Engineer: The site is a mostly helical surface where positively charged side chains lie among small and oily ones, so a binder has to cover nonpolar patches without stranding charges. The protein is a DNA-binding MarR family transcriptional regulator from Actinomycetes.

The target sequence is MTANSAWEALMAAHATLSREFATQDTWRELSRREYDAVYTLSKCPAPISVSELHRHVLLSQPALSRLVDRLVERGLVQRSADPGDGRVVLVSLTDHGRDTQRHVGRQHARNVARAVTSRLSPEELGQLEALCRKLALRTSA

The starting minibinder is SEEEEDEIADLIEEFDDSLGRFKFDYRRRNPDSDSDSESEEEFERAFFSFFLESLVDLLREIVRILRR

The two are predicted to dock like this:
């Protein structure tokens, strides 16, 4: 078994789990792209511009603009004017958007927990921890 | 059990939250971090290091729950 083979196996495991997650009802309420945008906004302590949001998502500017429009229409995101420049539009989550993010995020986290614990024993998870610790070590040389 | 799964889900949410905060804080402290490929590579190395450290902590806590 080579280092390249180990890496390819890890990538294959990720692909298999991703296909399993995609079949789950988690993404009925929010698509994965919608979830990523809503999640990013949930980490912002204050409203941010769409340009700033764009720096944190893998979407083109026009695609993000349309996605934000849909989220506003659904009552999950709200727009406001920048007090310092009235021409700048800021976006933030509504209370409903925050509740939706929490619900979808927890549902996904449960699915991840189940997938991991059904495939790996506590001993194997401990071995994975030890291996990840070795990979995280900086070499002093 | 469902109780253990819920506890592990809480840990996973906390882990994801810490990764998201790292990315957001890094981009704000380093506004040029996405301006060229060299800056993107620096970000990716910093994030990967933080990710591995966070993953070690997550796995340790999961094992603690499963072995109670």
């Amino acid at each position: 078994m080579t280092a390249n083979s180990a890496w390819e196996a890890l990538m294959a495991a990720h692909a298999t789990l991703s296909r399993e997650f995609a079949t789950q009802d988690t993404w009925r309420e929010l698509s994965r792209r919608e979830y990523d945008a809503v999640y990013t906004l949930s980490k912002c302590p204050a409203p941010i511009s769409v340009s700033e949001l764009h720096r944190h998502v893998l979407l083109s500017q026009p695609a993000l603009s349309r996605l934000v429009d849909r989220l506003v229409e659904r009552g999950l995101v709200q727009r406001s004017a920048d007090p310092g420049d009235g021409r700048v539009v800021l976006v933030s989550l509504t209370d409903h958007g925050r509740d939706t993010q929490r619900h979808v995020g927890r549902q996904h986290a449960r699915n991840v927990a189940r997938a991991v614990t059904s495939r790996l024993s506590p001993e194997e998870l401990g071995q994975l921890e030890a291996l990840c610790r070795k990979l995280a070590l900086r070499t002093s040389a | 059990s469902e109780e253990e799964e819920d506890e592990i889900a809480d840990l996973i949410e906390e882990f994801d939250d810490s990764l998201g905060r790292f990315k957001f804080d890094y981009r704000r402290r380093n506004p040029d971090s996405d301006s060229d490929s060299e800056s993107e590579e620096e970000f990716e190395r910093a994030f990967f290091s933080f990710f591995l450290e966070s993953l070690v902590d997550l796995l340790r806590e999961i094992v603690r729950i499963l072995r109670r």

How does it sit?

Analyst: Every structure and outcome here is a computer prediction of binding, not a measurement. The binder's first helix runs along the target's Arg106 to Arg114 and on past Tyr39 and Lys43. Its connecting loop lies near the target's Arg55, and its second helix covers Thr117 to Ala136. Each variant mutates the best binder so far, called the reference.

Engineer: What does A9L+R28H do?

Analyst: It is predicted to destabilize the complex severely, leaving no reliable binding mode. The binder's Ala9 rests against target Ala109 and Arg110, where leucine may be too bulky. Arg28 has no steady partner, though its mutation could contribute.

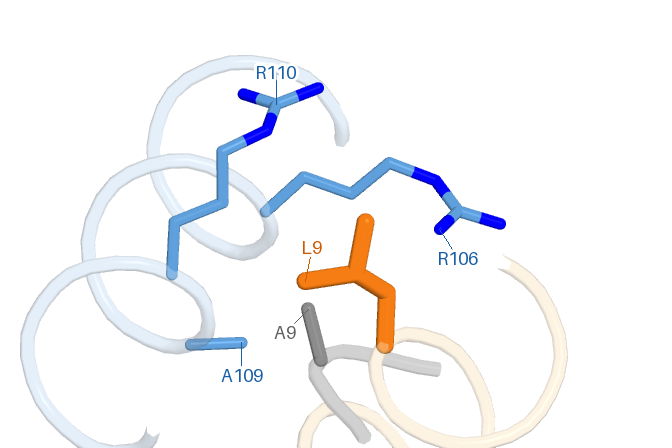
A9L near target Arg106, Ala109 and Arg110, with the old side chain gray, the new one orange and target residues blue. Here and below, any dashes link polar atoms that lie close in one sampled model; the discussion ignores those that don't recur across predictions.

Engineer: And E5A+P31I+L66V?

Analyst: Predicted affinity decreases sharply, and the placement becomes uncertain. Three contact sites change together: Glu5 pairs with target Arg114, Pro31 hydrogen-bonds through the backbone with target Arg55, and Leu66 covers target Thr117 and Pro122. Their effects cannot be separated.

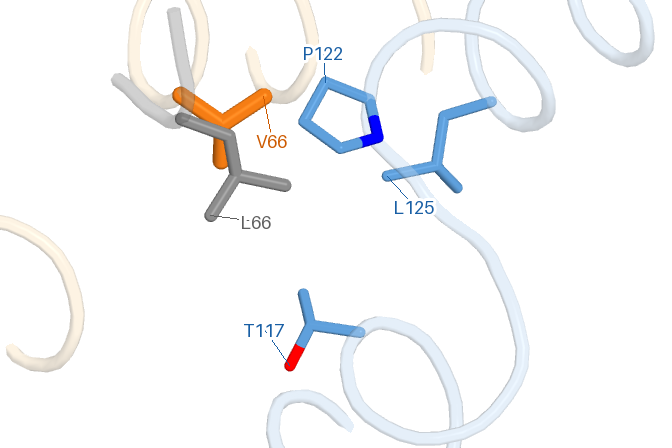
L66V beside target Thr117, Pro122 and Leu125.

Engineer: What about D6Y+D17W, both in the first helix?

Analyst: The pair is predicted to be deleterious. Tyr6 hydrogen-bonds to the target's Arg110 and Trp17 leans on its Ser42 and Lys43, but the aspartates' salt bridges to target Arg106, Arg110 and Lys43 are gone. Aromatic contact seems a poor substitute for charge pairing here.

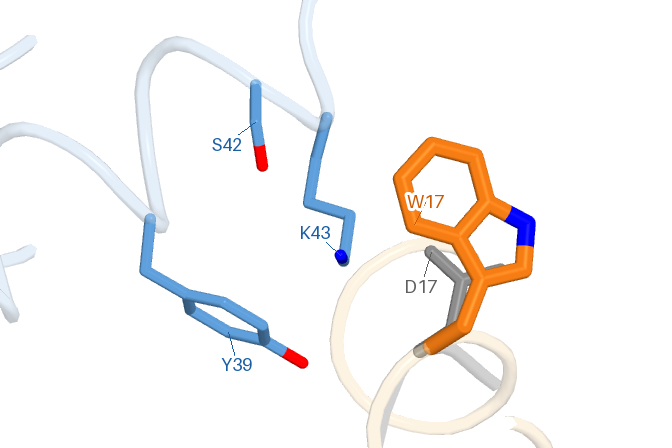
D17W with target Tyr39, Ser42 and Lys43.

Engineer: How does I12M+E13G fare?

Analyst: It is predicted to be strongly deleterious, with no dependable docking. Ile12 fits against the target's Ala109, Val112 and Ala113, while Glu13 pairs with its Arg106. Glycine removes that charge and tends to loosen helices, and methionine may fit the patch less snugly.

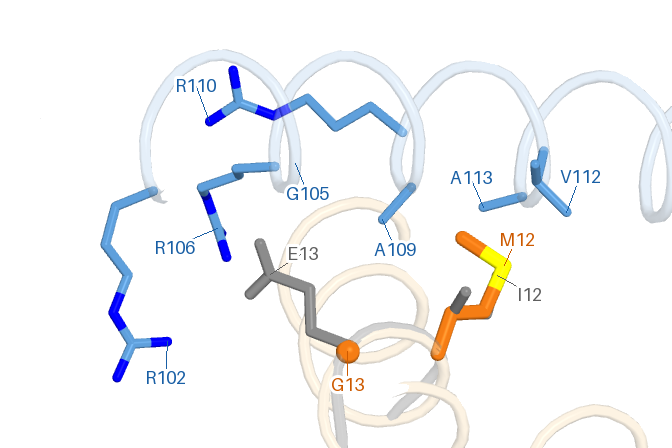
I12M+E13G laid onto the earlier pose, near target Arg106, Ala109, Val112 and Ala113.

Engineer: In the second helix, what comes of L59P+R60H?

Analyst: Predicted affinity drops steeply, and no clear arrangement emerges. Leu59 contacts target Leu128 and Glu129, and Arg60 forms a salt bridge with that glutamate. Proline lacks the backbone hydrogen a helix needs, making it the likelier cause.

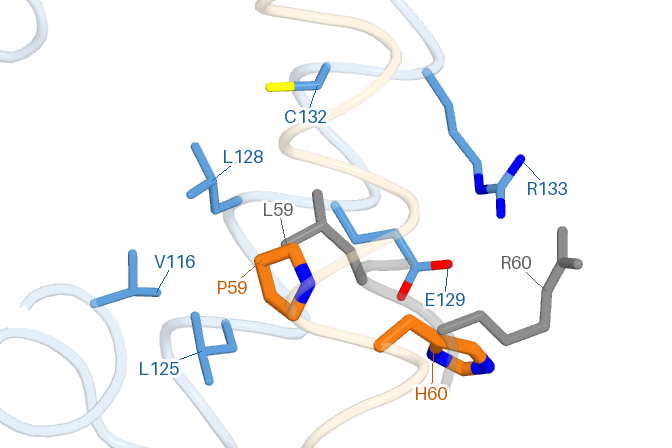
L59P+R60H facing target Leu128, Glu129 and Arg133.

Engineer: And G20S+L52K?

Analyst: This is predicted to destabilize the complex greatly, leaving its geometry unresolved. Gly20 only grazes target Tyr39, whereas Leu52 nestles against target Leu135 and Ala136. Lysine would bring a charge into that nonpolar contact, which is probably costly.

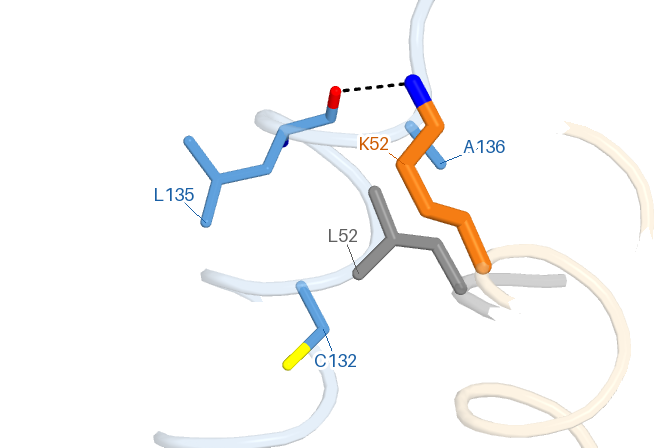
L52K against target Cys132, Leu135 and Ala136.

Engineer: What happens with L52I+L59Y?

Analyst: A large decrease in affinity is predicted, without a trustworthy pose. Both leucines face the target helix spanning Leu128 to Ala136. Isoleucine branches closer to the backbone and tyrosine is much larger, so shape may matter as well as oiliness.

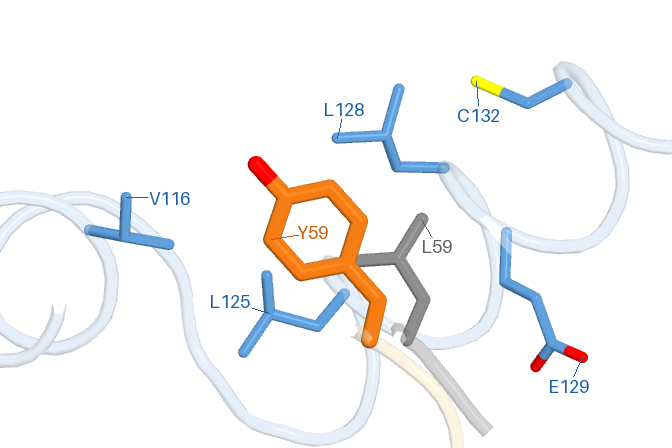
L59Y among target Leu125, Leu128, Glu129 and Cys132.

Engineer: How about L55I+R60Y+V63M?

Analyst: The combination is predicted to be highly deleterious, and the binder finds no convincing position. In the reference, Leu55 meets target Cys132, Arg60 pairs with target Glu129, and Val63 meets target Leu125. Reshaping all three could spoil the fit between helices.

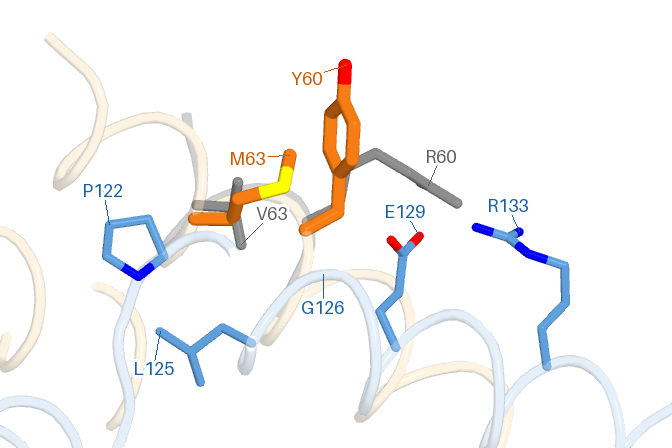
R60Y+V63M near target Leu125, Glu129 and Arg133.

Engineer: What does A9G+V56A give?

Analyst: It is predicted to stabilize the complex and becomes the reference. Gly9 keeps only faint contact. Val56 touched target Glu129, Cys132 and Arg133, while Ala56 touches just Arg133. Nearby, the binder's Leu52 reaches target Cys132 and its Asp57 pairs with target Arg133, although Arg60 loses its salt bridge. Less bulk may let the helices settle closer, but neither mutation is isolated.

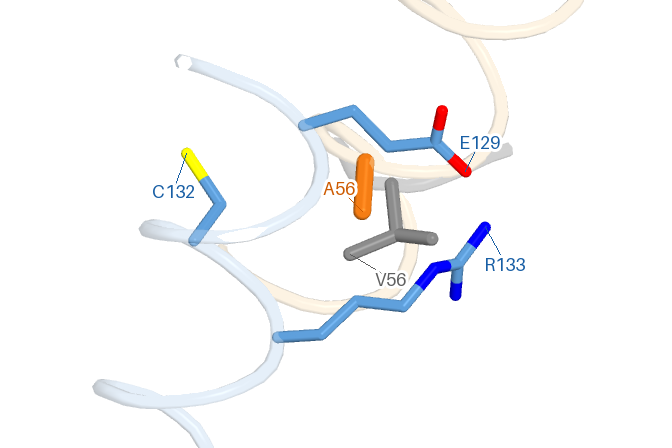
V56A opposite target Glu129, Cys132 and Arg133.

Engineer: On that reference, what about I12L+D16E?

Analyst: Predicted affinity decreases markedly. Leu12 touches the same target residues as isoleucine, and Glu16 keeps the backbone hydrogen bond with target Tyr39. The binder's Glu13 slips off target Ala109, but new contacts appear elsewhere, so the contacts leave the size of the loss unexplained.

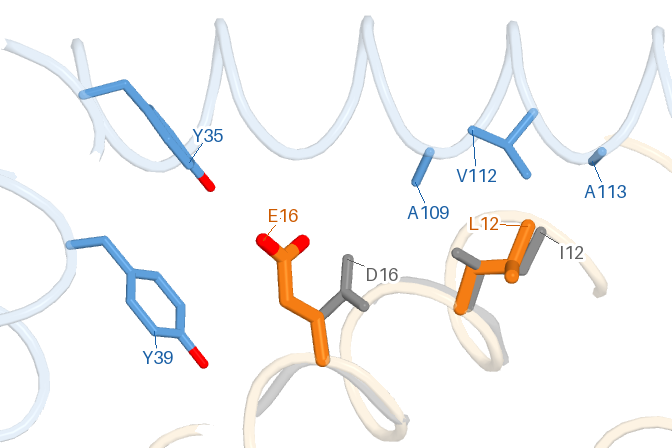
I12L+D16E with target Tyr39, Ala109, Val112 and Ala113.

Engineer: And R60E+I62E?

Analyst: They are predicted to destabilize the complex badly, with no settled binding mode. Arg60 lies against target Glu129, which a glutamate could repel. Ile62 only brushes target Leu125, so a charge there might instead disturb the binder's own core.

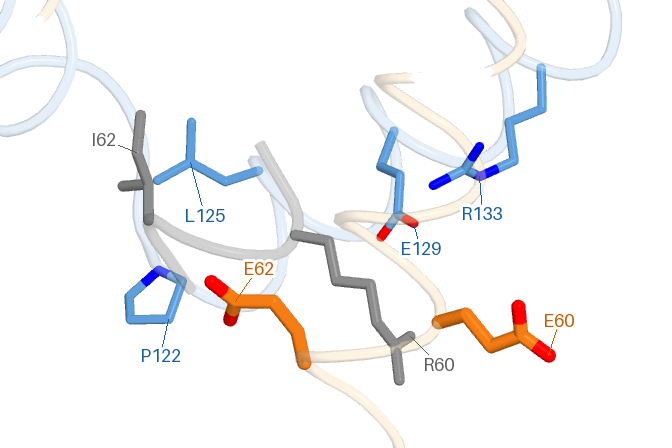
R60E+I62E laid onto the earlier pose, near target Leu125, Glu129 and Arg133.

Engineer: What is the result of I8S+I12E?

Analyst: It is predicted to be very deleterious, and the docking becomes unreliable. The two isoleucines cover the target's Ala109, Val112 and Ala113 between them. That patch offers serine or glutamate little to compensate for shedding water.

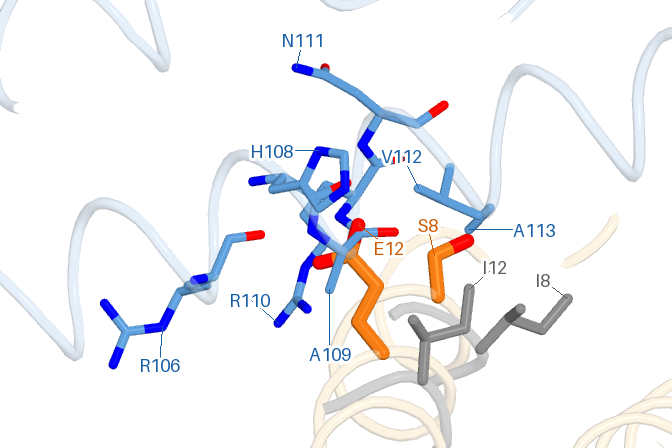
I8S+I12E laid onto the earlier pose, by target Ala109, Val112 and Ala113.

Engineer: How does G9A+E40R compare?

Analyst: Predicted affinity increases, making this the reference. The restored Ala9 again sits firmly against target Ala109 and Arg110, and the binder's Asp6 gains a salt bridge and backbone hydrogen bond with target Arg106. Alanine plausibly fills the gap and steadies the helix. Position 40 has no steady target contact before or after, though an indirect effect remains possible.

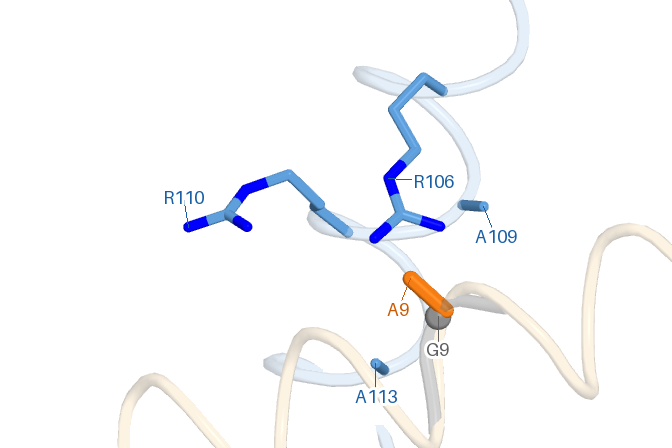
G9A beside target Arg106, Ala109, Arg110 and Ala113.

Engineer: What about R27I+S49Q?

Analyst: The pair is predicted to be neutral, so the reference stands. Ile27 gives up arginine's hydrogen bond to the backbone of target Arg55 but lies against both Arg55 and His56. Gln49 reaches further than serine, touching target Ala136 and Arg138 and hydrogen-bonding to the Ala136 backbone. Gains and losses may cancel.

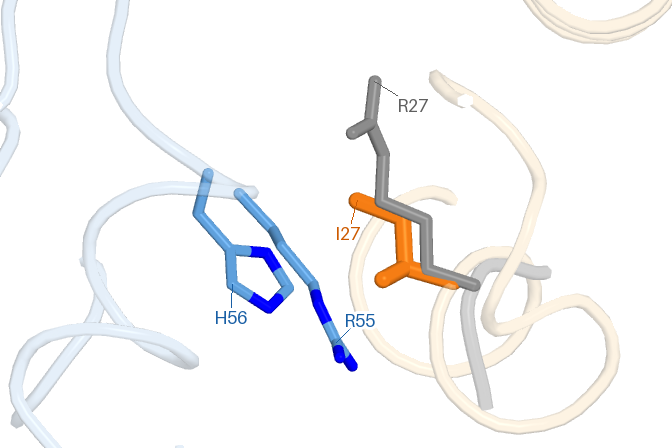
R27I next to target Arg55 and His56.

Engineer: And D16Q+R21T+D34L?

Analyst: Predicted affinity is about unchanged, and these are not carried forward. Gln16 loses the hydrogen bond with target Tyr39, while Thr21 gains one to target Lys43. In the loop, Leu34 merely skims target Arg55, as the aspartate did.

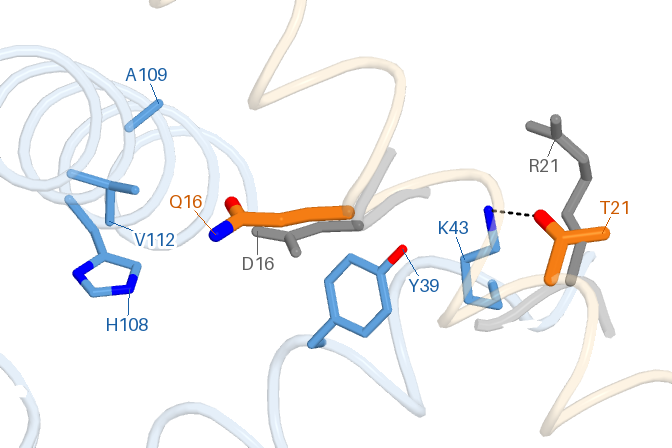
D16Q+R21T near target Tyr39, Lys43 and His108.

Engineer: At the binder's two ends, what does E2I+L66D do?

Analyst: It is predicted to destabilize the complex. Ile2 cannot keep glutamate's salt bridge with target Arg110. Asp66 still touches target Pro122 but, unlike leucine, misses Thr117. Either the lost charge pair or the lost nonpolar cover could account for it.

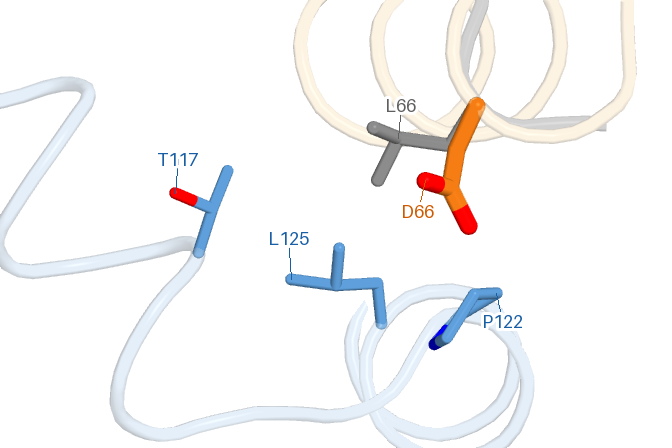
L66D by target Thr117, Pro122 and Leu125.

Engineer: How does A9E+R27W+R60H come out?

Analyst: Predicted affinity decreases a great deal. Glu9 forms salt bridges with target Arg106 and Arg110, yet the binder's Glu5 and Asp6 lose theirs to target Arg114 and Arg110. Trp27 lies against target Arg55 and His56, and His60 hydrogen-bonds to target Glu129. As with leucine, a larger residue at position 9 may displace the helix, though the other mutations could share responsibility.

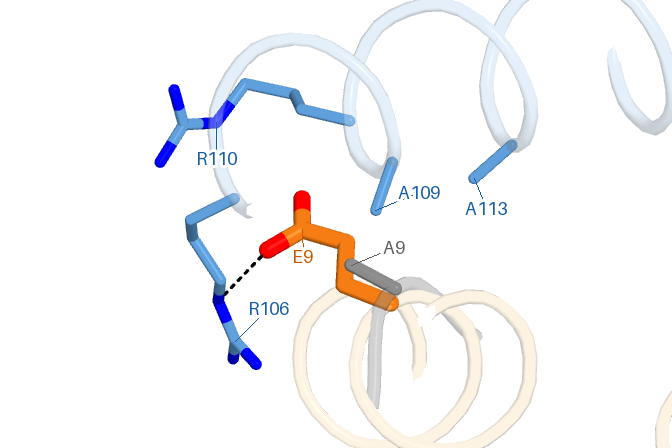
A9E facing target Arg106, Ala109, Arg110 and Ala113.

Engineer: And D57H+L59V?

Analyst: This variant is predicted to be strongly deleterious. His57 gives up the salt bridge with target Arg133. Val59 keeps leucine's partners and adds target Leu125, but it is shorter and less suited to a helix, so it may fill the space less well.

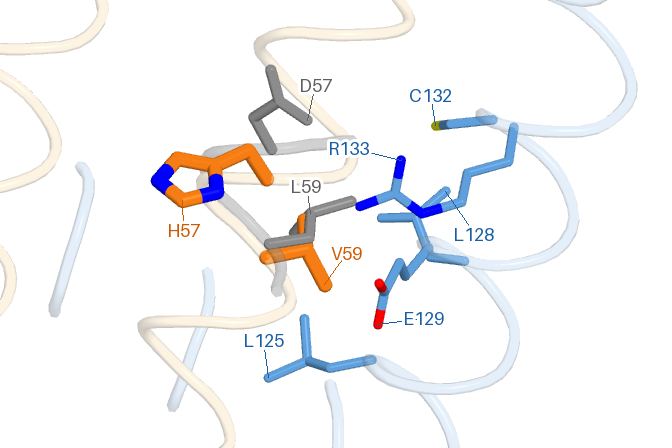
D57H+L59V along target Leu125, Leu128, Glu129 and Arg133.

Engineer: What does R27I+D34L+S49Q give?

Analyst: It is predicted to be beneficial and becomes the reference. Ile27 and Gln49 make the same contacts as before, but Leu34 now lies against target His56, Val57 and Leu58, and the binder's Phe24 gains contact with target His56. Since R27I+S49Q alone is neutral, D34L makes the difference in this setting. It brings no net gain alongside D16Q+R21T, so the leucine may need Ile27 nearby to form a nonpolar cluster.

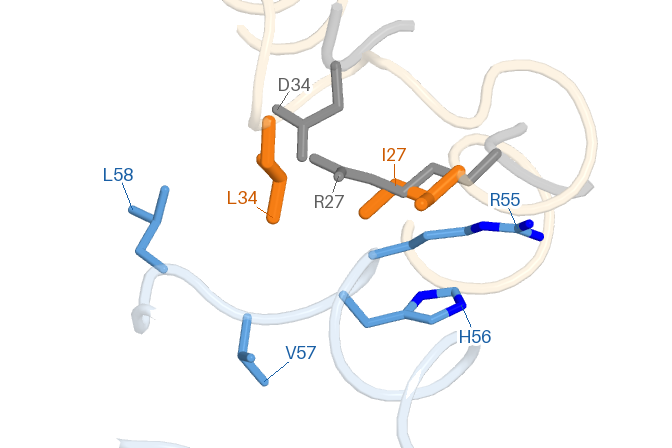
R27I+D34L with target Arg55, His56, Val57 and Leu58.

Engineer: Which design is best overall?

Analyst: That last variant, which carries R27I+D34L+E40R+S49Q+V56A relative to the start. Its predicted affinity is far higher than the starting design's, and its interface is modelled with confidence.

Its sequence is SEEEEDEIADLIEEFDDSLGRFKFDYIRRNPDSLSDSESREEFERAFFQFFLESLADLLREIVRILRR

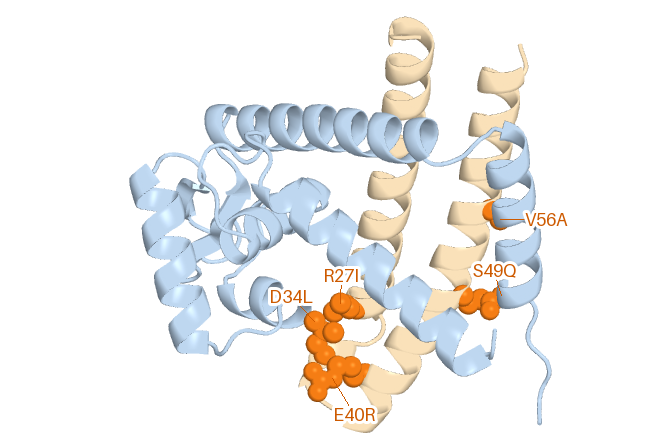
The final complex, with the target pale blue, the binder pale orange and side chains that differ from the start as orange spheres.

Engineer: So what does this target want from a binder?

Analyst: The predictions favor nonpolar side chains of the proper size, flanked by acids. On the binder's first helix, Ile8, Ala9 and Ile12 cover the target patch around Ala109 and Ala113, while Glu5, Asp6, Glu13 and Asp17 pair with target Arg114, Arg110, Arg106 and Lys43. On the second, Leu52, Leu55, Leu59, Val63 and Leu66 follow the target from Ala136 back to Thr117, with a small Ala56 among them, Asp57 meeting target Arg133 and Arg60 against target Glu129. The binder's Phe24, Ile27 and Leu34 gather around the target's His56.

The predictions disfavor bulk at position 9, charges on the nonpolar face, proline within a helix, and giving up the acids that meet the target's arginines. Even conservative swaps at positions 12, 52 and 59 appear only in variants with much lower predicted affinity. Because mutations come in groups, these patterns are firmer than the verdict on any single residue.